The antibody Fv in these designs covers a patch of helices and loops on sulfiredoxin from Panarthropoda, a surface rich in lysine and arginine with some hydrophobic side chains among them. All structures and outcomes here are computed, so every verdict on binding is a prediction from a model rather than a measurement.

Target: MLKTSRLIYLSRRMTSIHAGNITEVHEMPFSEIIRPFKPELDEKKVKSLMKTLSDPETADQVPPIDVLWITGREGGNYYYSFGGCHRYTAHQRLKSEFVKVKLVKSTVQDLRCYLGSSTPDLK

Starting design: VH: EVQLVESGGGLVKPGGSLKLSCAASGFTLSDFDMSWVRQSPEKRLEWVATIFNINGWTYYPDSVKGRFTISRDNAKNTLYLQMSSLRSDDTAIYYCTREYSPRNPKGYWGQGTILTVSS VL: DIVVTQSPKFMSTSAGDRVSITCKARQDILKLLNWYQQKPGQSPKLLIYRANNRHTGVPDRFTGSGSGTDFTLTISSVQSEDVADYFCQQEFTDYLTFGAGTKLELK

Numbering runs sequentially along each chain. Antibody residues are marked heavy-chain or light-chain, and unmarked residues are the target's. Each mutant is built from and compared with the reference, the best design so far.

Is heavy-chain F52I a predicted improvement or a regression from the starting design?

Result: An improvement. In CDR-H2, isoleucine packs against Gln92 as phenylalanine did, while heavy-chain Tyr59 and light-chain Asp94 gain hydrogen bonds to that glutamine. The smaller side chain may leave room for these polar partners. This mutant becomes the reference.

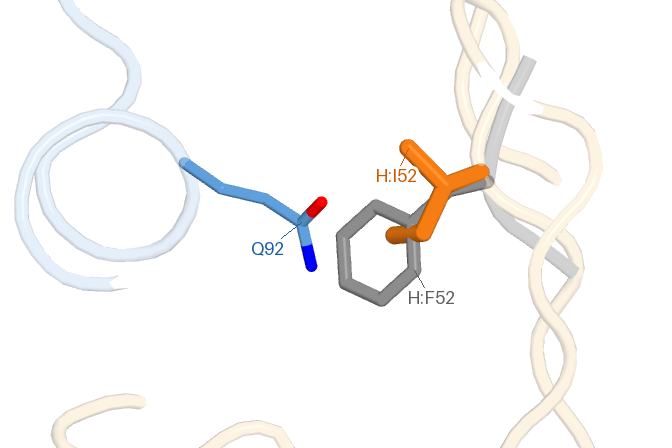
Heavy-chain F52I beside Gln92, with the old side chain gray, the new one orange and target residues blue. Each close-up shows one of several predicted models, with close polar atoms joined by dashes; the text counts only contacts that most of the models share.

Does heavy-chain I54N + P102M + R103K sacrifice predicted binding strength?

Result: No, it improves. In CDR-H2, heavy-chain Ile54 lay against Phe30 and Ser31; asparagine keeps the Ser31 contact and hydrogen-bonds to Tyr88. In CDR-H3, methionine extends proline's packing on Lys95 to Glu97, while lysine trades arginine's packing and salt bridge with Glu97 for a backbone hydrogen bond. No edit can be credited alone, and all three are carried forward.

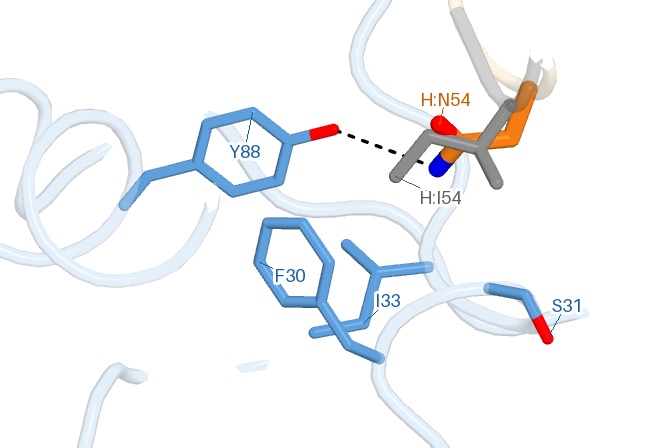
Heavy-chain I54N with Phe30, Ser31, Ile33 and Tyr88.

Would light-chain K31E + L32M + N52S make a stronger or a weaker candidate?

Result: Neither; it is modelled as equivalent. In CDR-L1, leucine only grazes Met50 and Leu94, and the longer methionine packs against both, to no evident benefit. Light-chain positions 31 and 52 (the latter in CDR-L2) make no lasting target contact before or after. The reference stays.

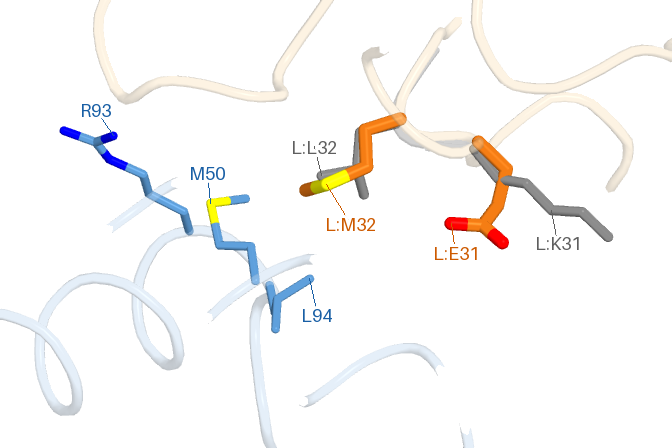
Light-chain L32M and K31E with Met50, Arg93 and Leu94.

Is heavy-chain L29I + light-chain L32M + L96K a predicted improvement over the reference?

Result: No, it is on par. Methionine again reaches Met50 and Leu94, while the CDR-H1 and CDR-L3 edits stay out of steady contact. Heavy-chain Glu99 gains a salt bridge to Lys95 and light-chain Arg50 packs on Leu94, but hydrogen bonds from heavy-chain Asn54 to Tyr88 and light-chain Asp94 to Gln92 disappear. Gains and losses may cancel, and the edits are dropped.

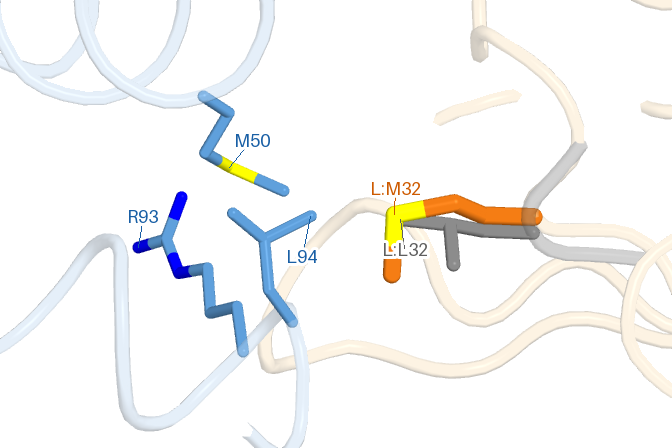
Light-chain L32M with Met50, Arg93 and Leu94.

Should heavy-chain L29I + light-chain L32M + N52S be considered a downgrade?

Result: No, the prediction is a lateral move. Only the methionine engages the target, once more at Met50 and Leu94. Across these combinations, fuller packing there seems to buy little, so the reference stands.

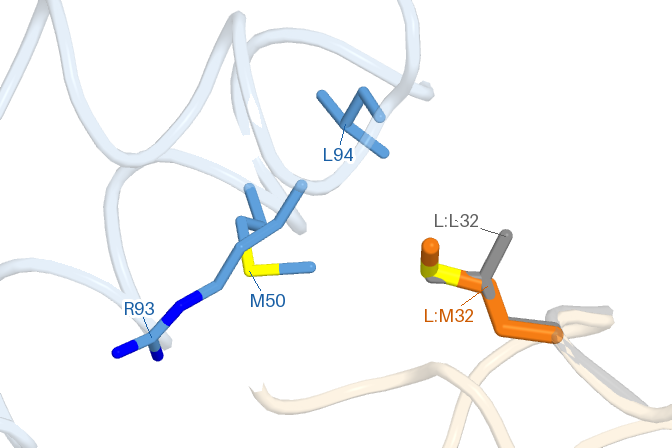
Light-chain L32M beside Met50, Arg93 and Leu94.

Is predicted binding worse or better with heavy-chain N55Y + M102H + light-chain F92I?

Result: Much worse. In CDR-H2, heavy-chain Asn55 hydrogen-bonded to Tyr88 and Gln92; tyrosine instead rests on Ile34 and Pro36, and heavy-chain Ile52 and Asn54 lose their contacts too. Histidine keeps Glu97 but lets go of Lys95. In CDR-L3, isoleucine keeps Met50, loses Lys47 and gains a backbone hydrogen bond to Arg93. The bulky tyrosine plausibly displaces CDR-H2, though the blame cannot be separated. None is kept.

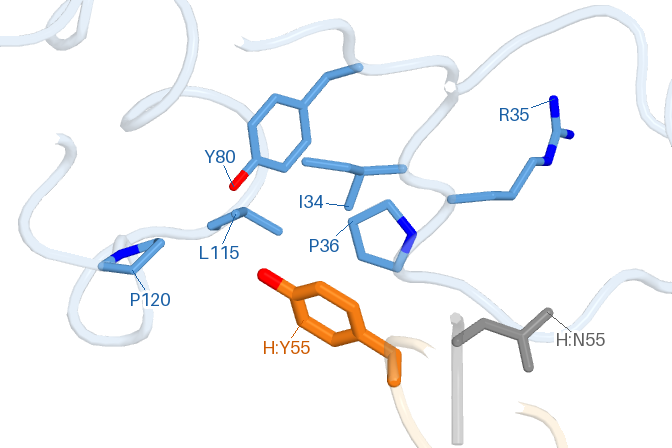
Heavy-chain N55Y, with the old binder laid onto the new pose, near Ile34, Arg35 and Pro36.

For binding, is heavy-chain N53G + W57F + light-chain Y95V a computed improvement or a regression?

Result: An improvement. In CDR-H2, phenylalanine keeps tryptophan's packing on Arg35, Phe37, Lys38 and Pro39, giving up Tyr88. The other edited positions, in CDR-H2 and CDR-L3, have no steady contact either way. Heavy-chain Asn54 moves its hydrogen bond from Tyr88 to the Phe30 backbone, and light-chain Asp94 loses its bond to Gln92. A smaller ring and a flexible glycine may let the loop settle, but the contacts do not clearly explain the gain. This becomes the reference.

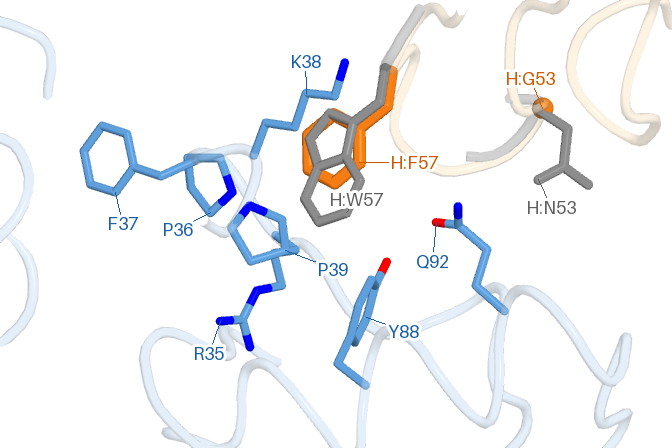
Heavy-chain W57F and N53G with the Arg35 to Pro39 loop, Tyr88 and Gln92.

Does heavy-chain N54S + F57E + light-chain L30Y give up binding strength?

Result: Yes, a great deal in the prediction. The model cannot place this mutant reliably, so its contacts are unknown. The edits replace the asparagine at Phe30 and Ser31, the ring on the Arg35 to Pro39 loop, and the CDR-L1 leucine against Met50 and Lys51. Any of these could matter, and the reference stays.

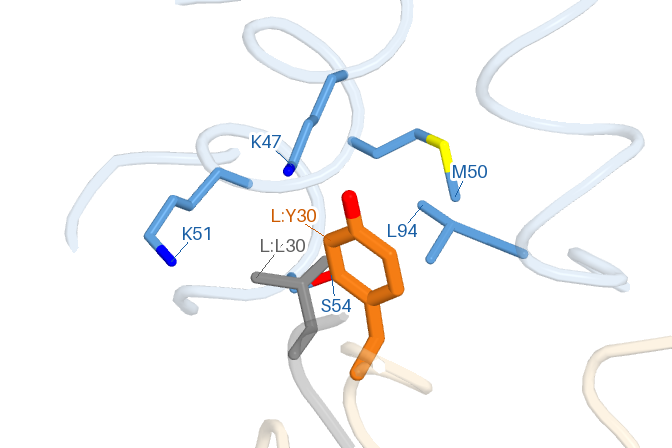
Light-chain L30Y with Lys47, Met50, Lys51, Ser54 and Leu94.

Would heavy-chain F57N + Y100W + light-chain T93D be a stronger or a weaker candidate?

Result: Far weaker, the model suggests. Asparagine retains only Lys38 of the ring's partners. In CDR-H3, tryptophan preserves tyrosine's packing and backbone hydrogen bond with Lys95. In CDR-L3, threonine hardly met Arg93; aspartate forms a salt bridge with Lys47 but sits near the like-charged Glu43. Heavy-chain Asn54 loses its contacts, and heavy-chain Asp33 its salt bridge to Lys95. The missing ring is a likely but unisolated cause, and the mutant is discarded.

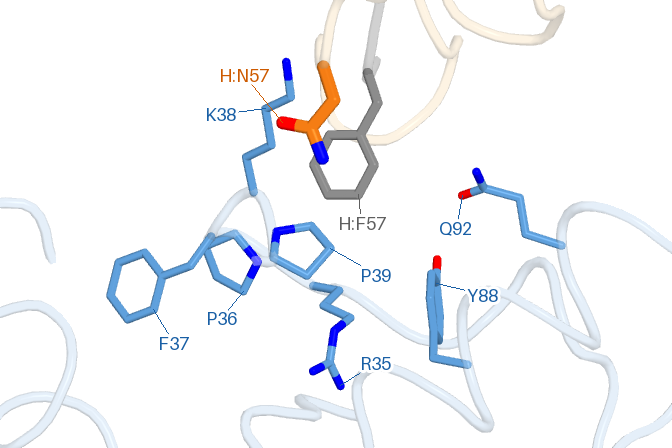
Heavy-chain F57N with the Arg35 to Pro39 loop, Tyr88 and Gln92.

Is heavy-chain F57Q + K103Y + light-chain T93E expected to improve on the reference?

Result: No, it is a large step backward, with no trustworthy pose to inspect. It replaces the lysine lying against Glu97, adds a charge in CDR-L3 and again makes heavy-chain position 57 polar. Every such swap of that ring accompanies a steep fall, suggesting that it anchors the interface, although other edits always come along. The reference holds.

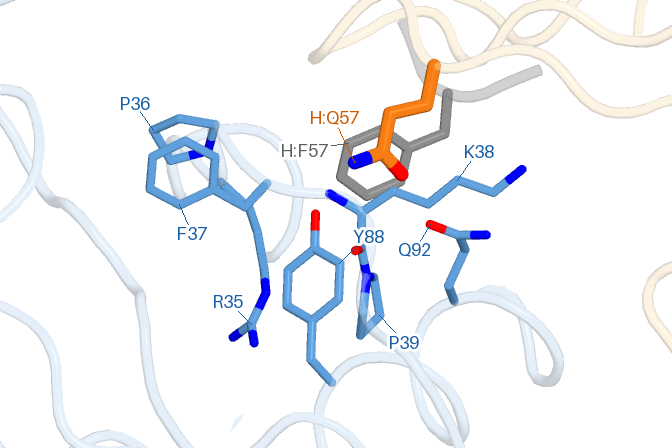
Heavy-chain F57Q, laid onto the earlier design's pose, with the Arg35 to Pro39 loop, Tyr88 and Gln92.

Should heavy-chain Y100V count as a downgrade?

Result: Yes, a predicted downgrade. The backbone hydrogen bond to Lys95 survives, but the packing goes. Valine is probably too short to lie along the lysine's hydrocarbon stem as a ring can. Tyrosine stays.

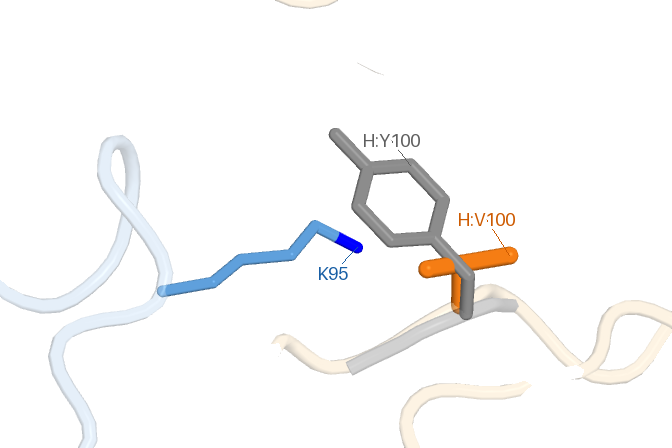
Heavy-chain Y100V beside Lys95.

Is modelled binding worse or better with heavy-chain T58W?

Result: Neither; it is about the same. This CDR-H2 position hydrogen-bonds to Lys38 through its backbone, which either residue can supply. Contacts lapse elsewhere, including the salt bridge from light-chain Asp28 to Lys51, without evident cost. The edit is not adopted.

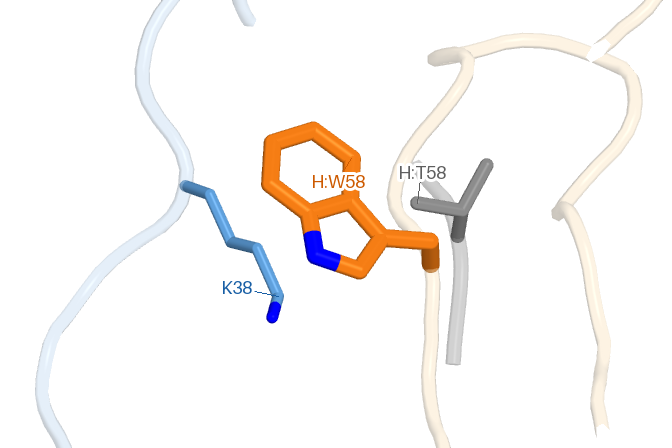
Heavy-chain T58W beside Lys38.

Is heavy-chain Y100R a predicted improvement or a regression?

Result: A regression. Arginine merely brushes Lys95, losing both the packing and the backbone hydrogen bond, perhaps because the positive charges repel. Heavy-chain Met102 leaves Lys95 and heavy-chain Lys103 leaves Glu97, though light-chain Asp94 regains its bond to Gln92. The reference is unchanged.

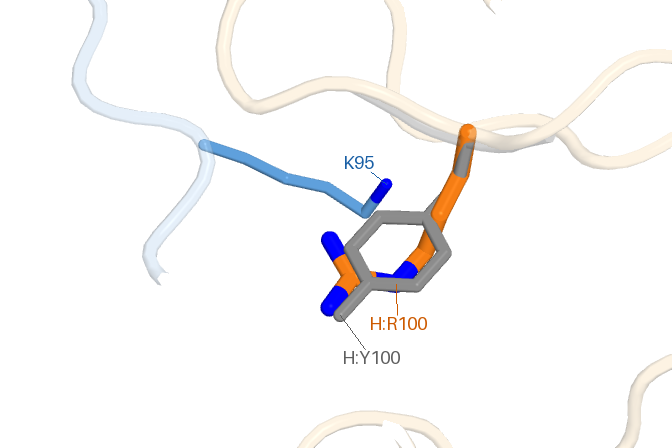
Heavy-chain Y100R beside Lys95.

Does light-chain F92L sacrifice binding strength?

Result: No, predicted strength is preserved. Leucine packs on Lys47 and Met50 as phenylalanine does, so a nonaromatic hydrophobe seems sufficient here. Light-chain Asp28 exchanges its Lys51 salt bridge for a backbone hydrogen bond to Lys47. With no gain, phenylalanine stays.

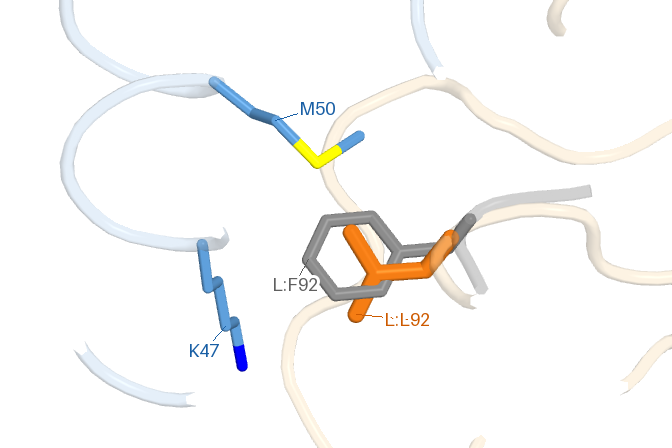
Light-chain F92L with Lys47 and Met50.

The best design overall carries heavy-chain F52I + N53G + I54N + W57F + P102M + R103K + light-chain Y95V. It is predicted to bind far better than the start, with a confidently modelled interface.

Final design: VH: EVQLVESGGGLVKPGGSLKLSCAASGFTLSDFDMSWVRQSPEKRLEWVATIIGNNGFTYYPDSVKGRFTISRDNAKNTLYLQMSSLRSDDTAIYYCTREYSMKNPKGYWGQGTILTVSS VL: DIVVTQSPKFMSTSAGDRVSITCKARQDILKLLNWYQQKPGQSPKLLIYRANNRHTGVPDRFTGSGSGTDFTLTISSVQSEDVADYFCQQEFTDVLTFGAGTKLELK

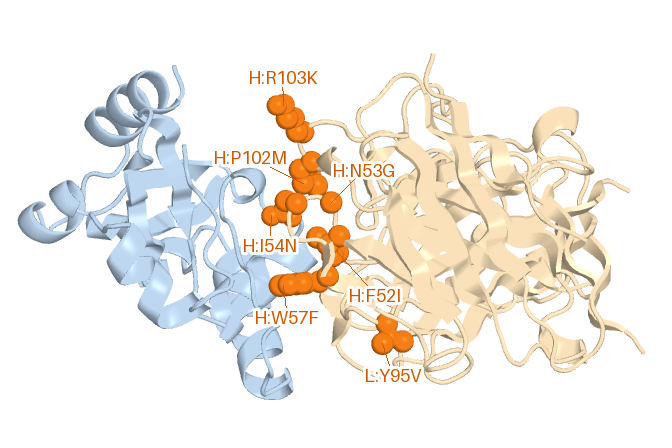
The final complex, with the target pale blue, the binder pale orange and side chains that differ from the start as orange spheres.

On this target, the predictions favor a CDR-H2 with an aromatic ring at heavy-chain 57 against the Arg35 to Pro39 loop, a compact hydrophobe at heavy-chain 52 beside Gln92, and small hydrogen-bonding side chains at heavy-chain 54 and 55 facing Phe30, Tyr88 and Gln92. Only the isoleucine's benefit is isolated. Around Lys95, they favor tyrosine at heavy-chain 100, accompanied in the best design by heavy-chain Asp33 and Met102.

The light chain supplies hydrophobes at positions 30 and 92 against Met50 and neighboring lysines, and an aspartate at 94 that pairs with Arg93. Extra bulk at heavy-chain 58 or light-chain 32 brings no predicted gain. The models argue against a short or positively charged side chain at heavy-chain 100 and, on evidence from combined edits only, against a polar one at heavy-chain 57 or a bulky one at heavy-chain 55.